Edits to a minibinder against an actinomycete acyl dehydratase

The target is an acyl dehydratase from Actinomycetes, or possibly one domain of it. Its site consists of a strand with an available backbone edge, neighbouring helices and nearby loops. All structures and binding outcomes here are computed, not measured.

Target sequence: MSGRLAALAEGDHIVTQTFALNRESLVRYAGASGDLNPIHYRDDVAKSVGLEGVLAHGMLTMGLAIGPLAEWLEGAGHITSYQVRFTKPVYVPSRGSVEVTVAASVSKRDVPEAGQVTVALSVTIGDGVTVLGKAFAVVSPA

Starting 80-residue minibinder: GRRALLPGTQVRLRYDERTGEFELRISESDDLDDPDTERFRAQTPEELAEKARDDVLPPGQARTLAFVLRGMPAEAARFW

Here is the predicted structure of the unmutated complex.
């Protein structure tokens, strides 16, 4: 088991990273993913279905949220399970950006059984508004 | 058509190292282990994307997360 993964204990902080999303971010993701639903680039369409305006794709947020942990691992382990609950839309302003903050911490550690680590992700916008709930990843040693 | 993931929806992607298989679960309930939860299985990120239906999960989104679980975050990062 890699040293940095083996050294983790319940409650330990792993990594925090903030991402800035703007309308260009969503255009790139729409093209790359093939998800061209216009609620992600037309405010009028988003409003017509009861949303406040253009919002980030849920899976873009989910993908960004696992990135810091995956990078921190640097091959010391691999993520074998990743889950989220989508709780609130991530509205993206027409000018400027919304900041999404991801913090990873150890939720559970099964030391005697060779070190799977359950990592909790806190994924928030604004003054701590959660946009992905029940966000967990299971990490196995490499 | 293309489906937005609504608030309340849960998604779990797993990779089984013994079989080399991905499993994607999608549920609008609180229980991803409910027998009625939609499940997709595949051996590659591309196959997983093809099996996910447009009315459940757009194929590119499933592929993105599968790249992360295969330890290929650089490939996934192209999508954000």
């Amino acid at each position: 088991m890699s040293g940095r993964l083996a050294a983790l204990a319940e409650g330990d902080h792993i990594v925090t990273q903030t991402f800035a999303l703007n309308r260009e971010s969503l255009v790139r993701y729409a093209g790359a993913s093939g998800d061209l639903n216009p609620i992600h680039y037309r405010d009028d369409v988003a409003k017509s279905v009861g949303l406040e305006g253009v919002l980030a794709h849920g899976m873009l947020t989910m993908g960004l949220a696992i990135g810091p942990l995956a990078e921190w691992l640097e091959g010391a382990g691999h993520i074998t399970s990743y889950q989220v609950r989508f709780t609130k839309p991530v509205y993206v302003p027409s000018r400027g950006s919304v900041e999404v903050t991801v913090a990873a911490s150890v939720s559970k550690r099964d030391v005697p059984e060779a070190g799977q680590v359950t990592v909790a992700l806190s994924v928030t916008i604004g003054d701590g508004v959660t946009v992905l709930g029940k966000a967990f990843a299971v990490v196995s040693p490499a | 058509g293309r489906r937005a993931l609504l608030p309340g929806t849960q998604v779990r992607l797993r990779y089984d190292e013994r079989t080399g298989e991905f499993e994607l679960r999608i549920s609008e309930s609180d229980d991803l282990d409910d027998p009625d939860t939609e499940r997709f299985r595949a051996q590659t990120p591309e196959e997983l994307a093809e099996k996910a239906r447009d009315d459940v999960l757009p194929p590119g989104q499933a592929r993105t997360l599968a790249f992360v679980l295969r330890g290929m975050p650089a490939e996934a990062a192209r999508f954000w």

The binder's first strand pairs with the target's backbone from Thr80 to Phe86, while its second helix lies against target Tyr29, Met59, Met62 and Ile66. Each round edits the baseline, meaning the best design so far, and is compared with it.

Round 1 is R2K+R3N+L6I, in a binder loop where Arg2, Arg3 and Leu6 graze target Asn37, Asp35 and Phe86, respectively. Bearing these substitutions, the binder is predicted to bind about as strongly as before. Lys2 and Asn3 find no steady partner, and Ile6 still brushes Phe86. There was probably little to lose.

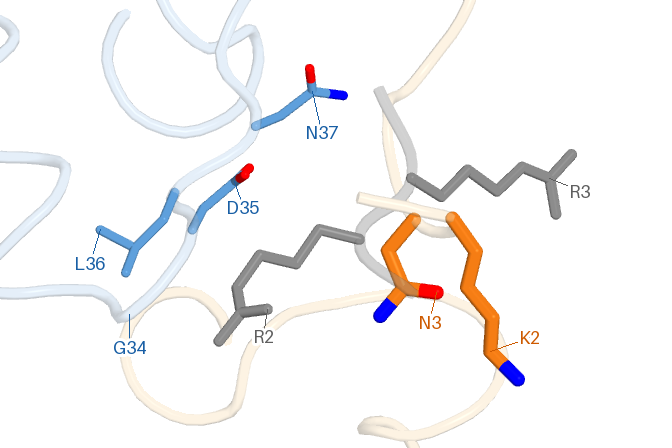
R2K and R3N near target Asp35 and Asn37, with old side chains gray, new ones orange and target residues blue. Dashes in these pictures mark polar contacts in a single prediction; the discussion ignores those that don't recur across predictions.

Round 2 is R12L+F79M. Binder Arg12 hydrogen-bonds to and rests on target Gln83, and binder Phe79 touches target Ala32. In the model, this variant looks neither better nor worse than the baseline. Leu12 keeps the packing without the hydrogen bond, and Met79 loses contact, so neither lost interaction seems essential.

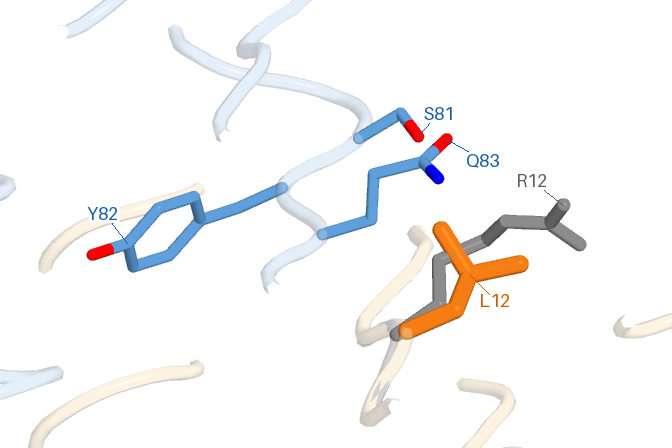
R12L beside target Ser81, Tyr82 and Gln83.

Round 3 is Q10M+V11K+L65M. Binder Gln10 lies on target Arg85, Val11 on target Met62 and Phe86, and Leu65 on target Met59, Met62 and Tyr82. The variant loses predicted affinity. Both new methionines keep the old partners, while Lys11 trades Met62 for Met59. A charge among these nonpolar side chains is a plausible cost, though it is not tested alone.

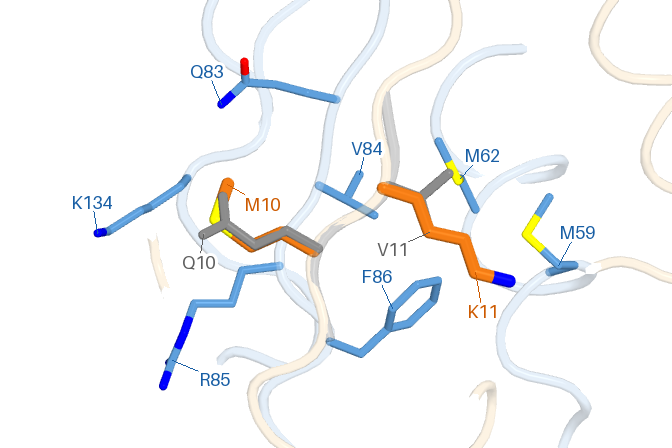
V11K and Q10M with target Met59, Met62, Arg85 and Phe86.

Round 4 is L32R+P58E, replacing binder loop residues that rest on target Gln83 and Asp35, respectively. If these edits are introduced, binding is expected to stay about the same. Neither new side chain holds a contact, but the pose shifts and binder Thr64 hydrogen-bonds to target Tyr29. Such gains may offset the losses.

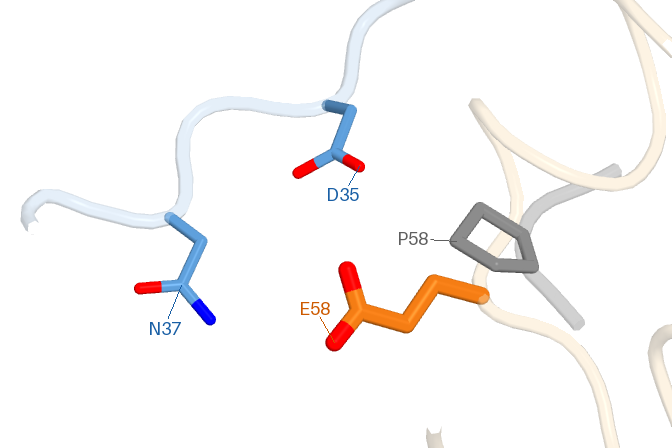
P58E near target Asp35 and Asn37.

Round 5 is G60L+W80T. Binder Gly60 makes a backbone hydrogen bond with target Ser33, and Trp80 lies on target Gly63 and Leu64. What the pair does, in the prediction, is leave binding much as it was. Leu60 leans on target Ala32 and Ser33, and Thr80 keeps only Leu64. New packing may compensate for the missing bond and ring.

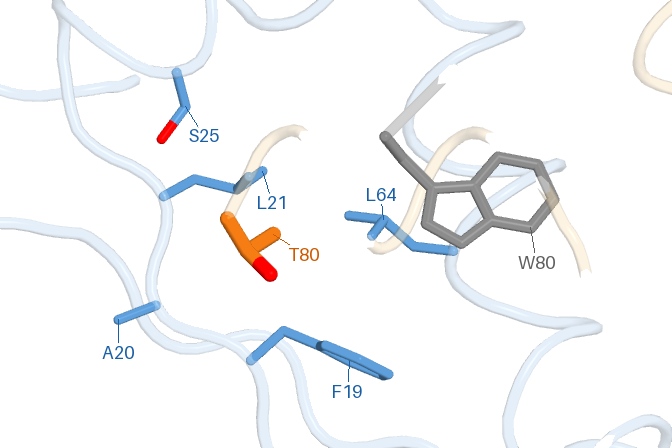
W80T with target Phe19, Leu21 and Leu64, the old binder laid onto the new pose.

Round 6 is T9V+Q10L. Binder Thr9 pairs with the backbone of target Phe86, and Gln10 lies along target Arg85. Following these edits, the complex shows essentially unchanged predicted binding. Both contacts survive, and Val9 adds packing on Phe86. Strand pairing uses main-chain atoms, which may explain the tolerance.

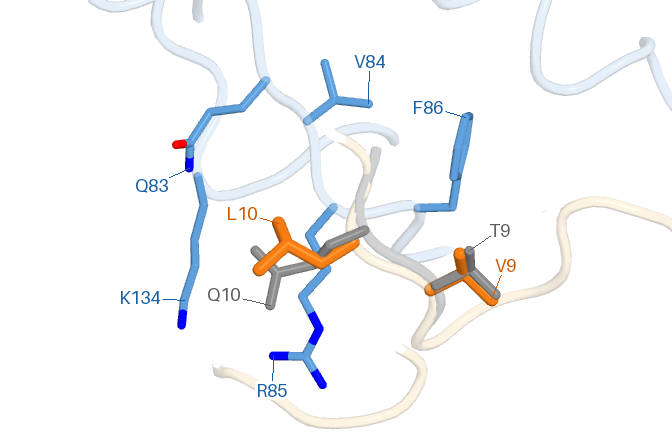
Q10L and T9V beside target Arg85 and Phe86.

Round 7 is D30E+F79T. Binder Asp30 forms salt bridges with target Arg85 and Lys134, and Phe79 touches target Ala32. With these substitutions, modelled binding strength holds about level. Glu30 keeps only the Lys134 bridge, and Thr79 has no steady contact. The Arg85 bridge appears dispensable, and the starting design remains the baseline.

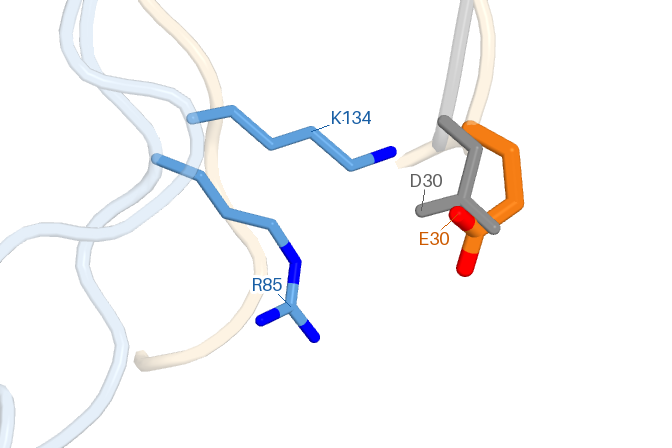
D30E with target Arg85 and Lys134.

Round 8 is P7I+T64A. Binder Pro7 only skims target Phe86 and Thr87, and Thr64 skims target Tyr29. This variant looks like a better binder in the prediction and becomes the baseline. Ile7 lies against target Thr87, Lys88 and Pro89, while Ala64 makes only light contact. The pose shifts, bringing binder Leu5 onto target Leu51 and Leu6 onto target Gly58 and Met59. Isoleucine's longer nonpolar reach plausibly helps cover the target loop, but the two edits share the credit.

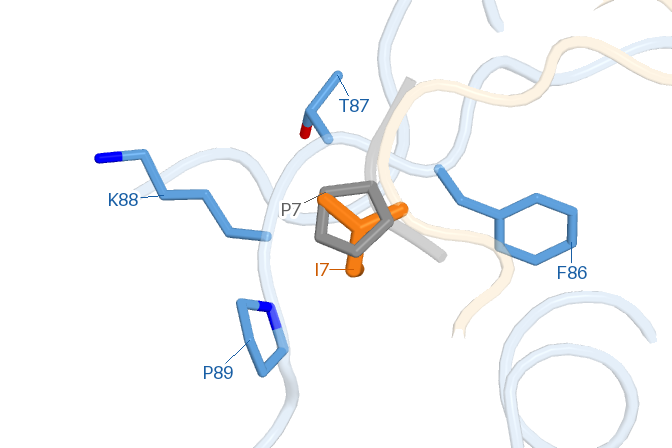
P7I against target Phe86, Thr87, Lys88 and Pro89.

Round 9 is G8V+L13R+S29D. Binder Gly8 hydrogen-bonds through its backbone to target Arg85 and Phe86, Leu13 pairs with target Tyr82, and Ser29's backbone bonds to Arg85. The variant suffers a large loss of predicted affinity. The pose moves, and Val8 and Asp29 lose those bonds. Arg13 stays paired and reaches the backbone of target Ile79. Disrupted pairing at position 8 and a charge near target Met62 could both contribute.

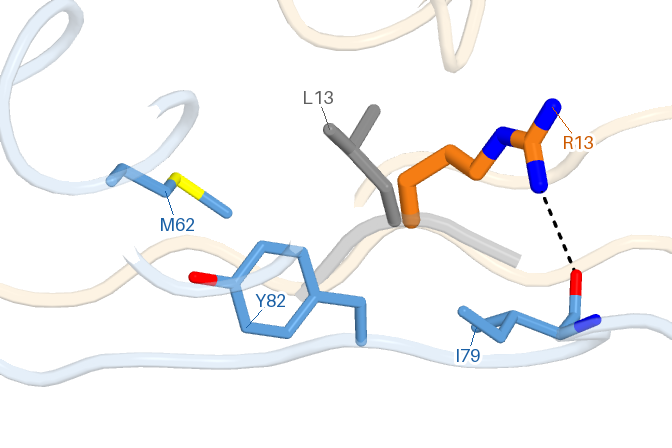
L13R with target Met62, Ile79 and Tyr82.

Round 10 is L6I+L13E+G60A. Binder Leu6 now rests on target Gly58, Met59 and Phe86, Leu13 pairs with target Tyr82, and Gly60 skims target Ser33 to Asp35. If these edits are made, binding is predicted to weaken. In a shifted pose, Ile6 only brushes Phe86, Glu13 stays paired and Ala60 touches Ser33. As with arginine, a charge at position 13 may suit its nonpolar surroundings poorly.

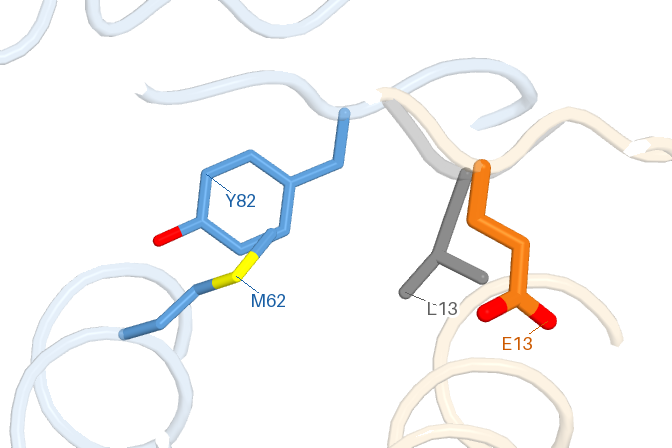
L13E beside target Met62 and Tyr82.

Round 11 is L6G+V68I. Binder Leu6 covers target Gly58, Met59 and Phe86, and Val68 sits against target Met59, Met62 and Tyr82. The computed effect is to reduce binding. Gly6 hardly reaches Phe86, and Ile68 moves to target Ile66 as the pose shifts. Glycine removes a side chain and may loosen the loop, though the edits are not separated here.

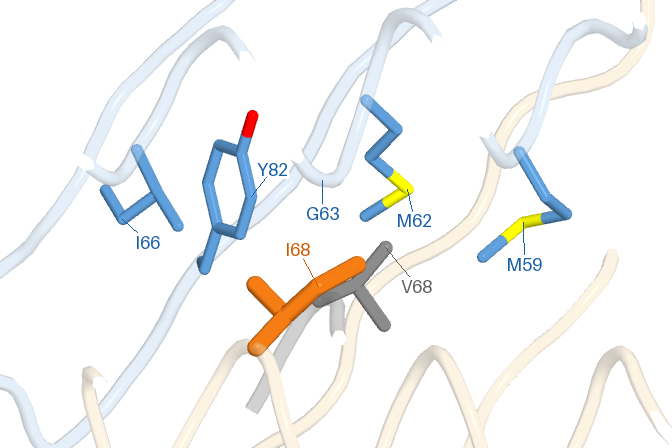
V68I among target Met59, Met62, Ile66 and Tyr82.

Round 12 is R14F+Y15F+V68T. Binder Arg14 hydrogen-bonds to target Ser81, Tyr15 pairs with target Thr80, and Val68 contacts target Met59, Met62 and Tyr82. Following these edits, the complex shows impaired predicted binding. Phe14 touches Ser81 without the bond, Phe15 stays paired, and Thr68 shifts to target Ile66. The lost bond or a hydroxyl on a nonpolar patch could be responsible.

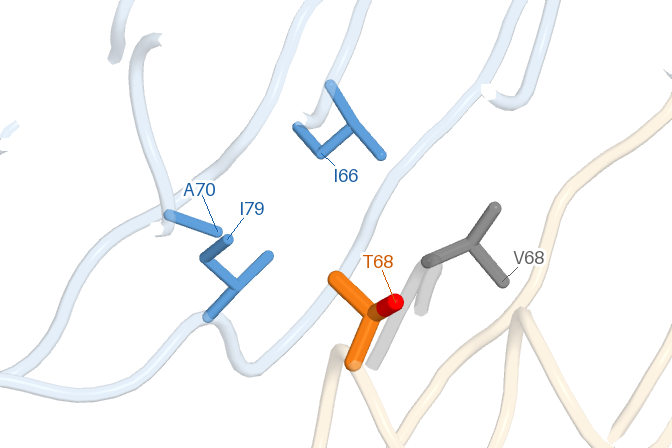
V68T with target Ile66, Ala70 and Ile79, the old binder laid onto the new pose.

Round 13 is T9D+R12Y+R70T. Binder Thr9 pairs with target Phe86, Arg12 bonds to target Gln83, and Arg70 bonds to the backbone of target Gly63. Bearing these substitutions, the binder is predicted to bind less strongly. The pose shifts, with Asp9 still paired, Tyr12 on target Ser81 and Gln83, and Thr70 out of contact. Since R12L was tolerated, losing the Gln83 bond is unlikely to be the whole cause.

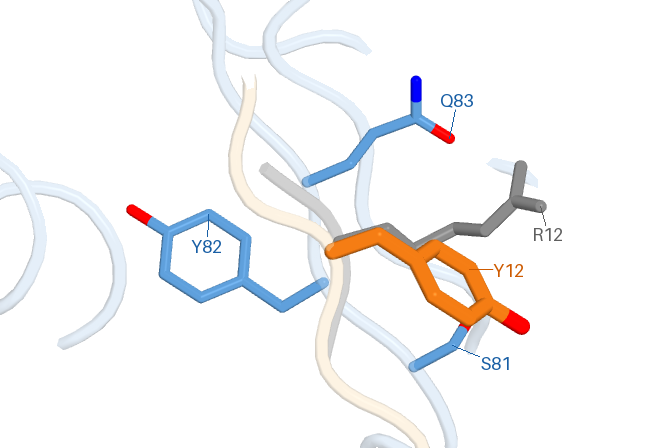
R12Y beside target Ser81, Tyr82 and Gln83.

Round 14 is A4L+G8Y+R12H. Binder Ala4 grazes target Asn37 and Ile39, Gly8 bonds to target Arg85 and Phe86, and Arg12 bonds to target Gln83. The modelled variant looks like a worse binder than the baseline. Leu4 reaches target Val49, Tyr8 keeps the Phe86 pairing but merely rests on Arg85, and His12 bonds to target Ser81. The pose moves, perhaps because position 8 accommodates a side chain poorly.

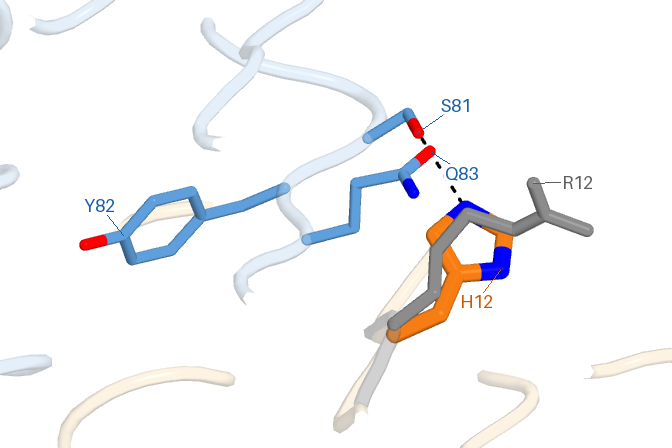
R12H beside target Ser81, Tyr82 and Gln83.

Round 15 is G8P+R63L+F67E. Binder Gly8 bonds to target Arg85 and Phe86, Arg63 bonds to the backbone of target Ala32, and Phe67 covers target Leu60, Gly63 and Leu64. The variant's predicted affinity falls sharply. The pose shifts and all these interactions go, leaving Pro8 only grazing the strand. Proline cannot donate a backbone hydrogen bond, and glutamate is a poor substitute for a ring on leucines, so the damage may be shared.

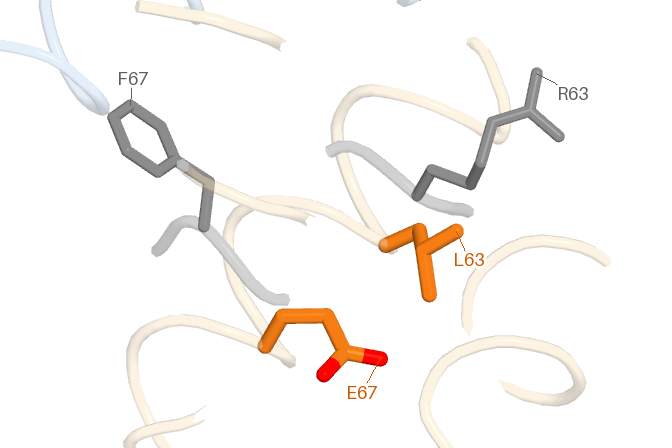
F67E and R63L, the old binder laid onto the new pose, with no target residue close enough to draw.

Round 16 is K51R+G71R. Binder Lys51 has no steady target contact, while Gly71 makes a backbone hydrogen bond with target Ile79. If both become arginine, binding is expected to weaken. Arg51 still has no partner, and Arg71 loses the bond and only brushes Ile79 and the adjacent target helix. Position 71 is the likelier cause, since a long side chain may prevent close backbone approach.

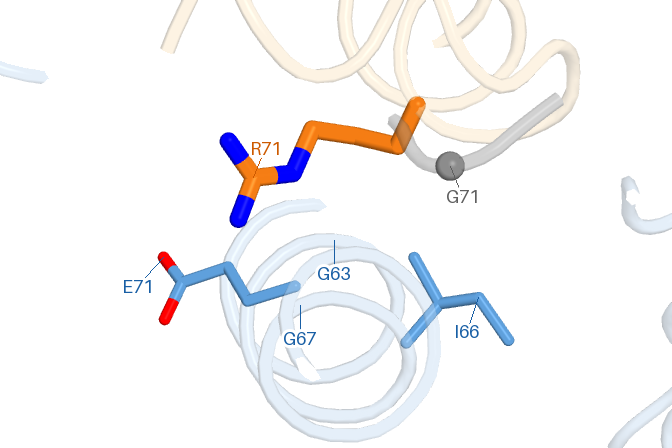
G71R near target Gly63, Ile66, Gly67 and Glu71, the old binder laid onto the new pose.

Round 17 is G60A+Q61D+V68I. Binder Gly60 skims target Ser33 to Asp35, Gln61 hydrogen-bonds to Asp35, and Val68 contacts target Met59, Met62 and Tyr82. Together the edits boost predicted binding, and this becomes the baseline. Ala60 rests on Asp35, Ile68 on Tyr82 and Asp61 on Met59, while binder Leu13 gains target Met62 and Leu65 gains Met59.

The helix may sit better, but the contacts do not fully explain the gain. Asp61 lies near the like charge of target Asp35, and binder Leu6 gives up Gly58 and Met59, just as in several weaker variants. G60A and V68I also each appeared in a weaker variant, so their effects may depend on the accompanying edits.

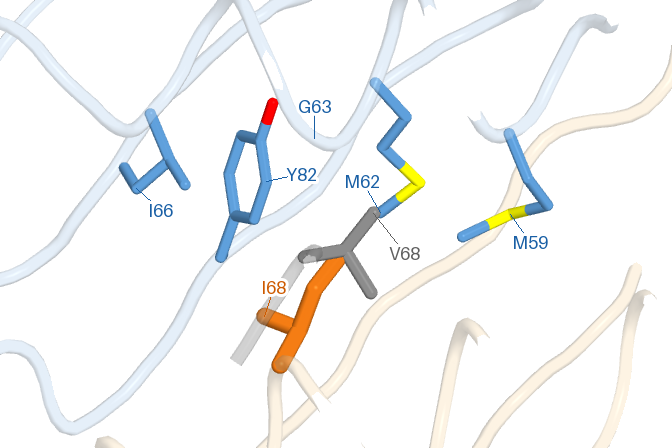
V68I with target Met59, Met62, Ile66 and Tyr82.

Round 18 is I7V+Y15F. Binder Ile7 lies on target Thr87, Lys88 and Pro89, and Tyr15 pairs with target Thr80. Following these edits, predicted binding is about unchanged. Both positions keep their contacts, suggesting that a smaller branched side chain suffices at 7 and that the hydroxyl at 15 matters little.

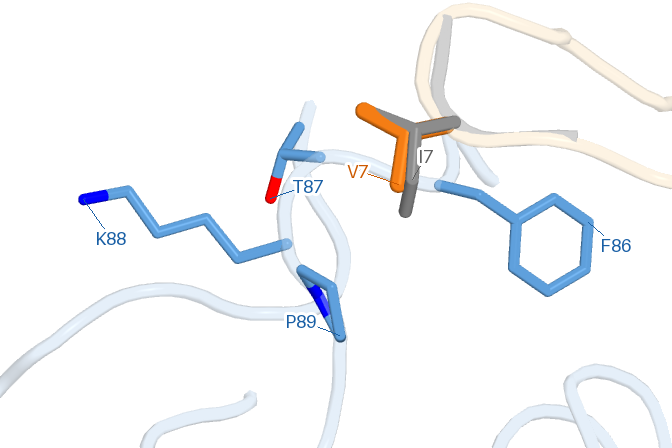
I7V against target Phe86, Thr87, Lys88 and Pro89.

Round 19 is D30P+M72S. Binder Asp30 bridges target Arg85 and Lys134, while Met72 bonds through its backbone to target His78 and lies across target Ile79, Thr80 and Ser81. With these substitutions, the binder is predicted to bind less strongly. The pose shifts, Pro30 only grazes Lys134, and Ser72 loses contact. Removing the acid, the methionine's packing or both could account for it.

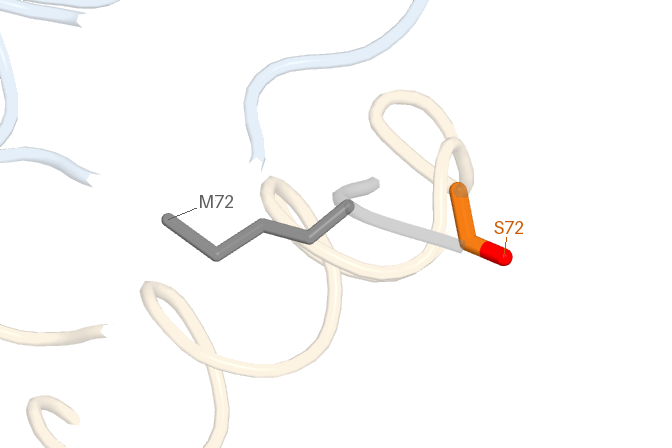
M72S, the old binder laid onto the new pose, with no target residue close enough to draw.

The best design comes from round 17 and carries P7I+G60A+Q61D+T64A+V68I. It is predicted to bind far better than the start, with a confidently modelled interface.

Final sequence: GRRALLIGTQVRLRYDERTGEFELRISESDDLDDPDTERFRAQTPEELAEKARDDVLPPADARALAFILRGMPAEAARFW

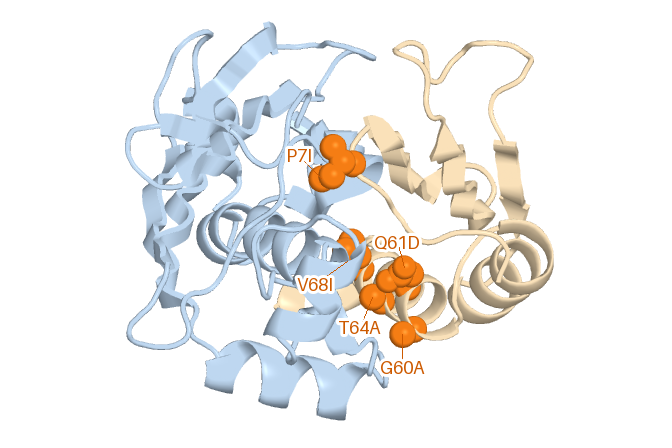
The whole final complex, target pale blue and binder pale orange, with side chains that differ from the start as orange spheres.

The predictions favor a binder strand paired with target Thr80, Tyr82, Val84 and Phe86, with glycine at binder position 8 and isoleucine or valine at 7 to cover target Thr87 to Pro89. They favor nonpolar side chains at binder positions 11, 13, 65 and 68, around target Met59, Met62 and Tyr82, and the best design has alanine at 60 and 64. Also worth keeping are binder Arg14 by target Ser81, an acid at 30 for target Lys134, Gly71, and Met72 across the target strand.

Binder positions 2, 3, 32, 58 and 79 appear permissive, at least in the starting design. The predictions disfavor variants that replace binder Gly8, strip the side chain from 6, or put charge at 11, 13, 67 or 71. Every round changes several residues, so these preferences for individual positions remain inferences.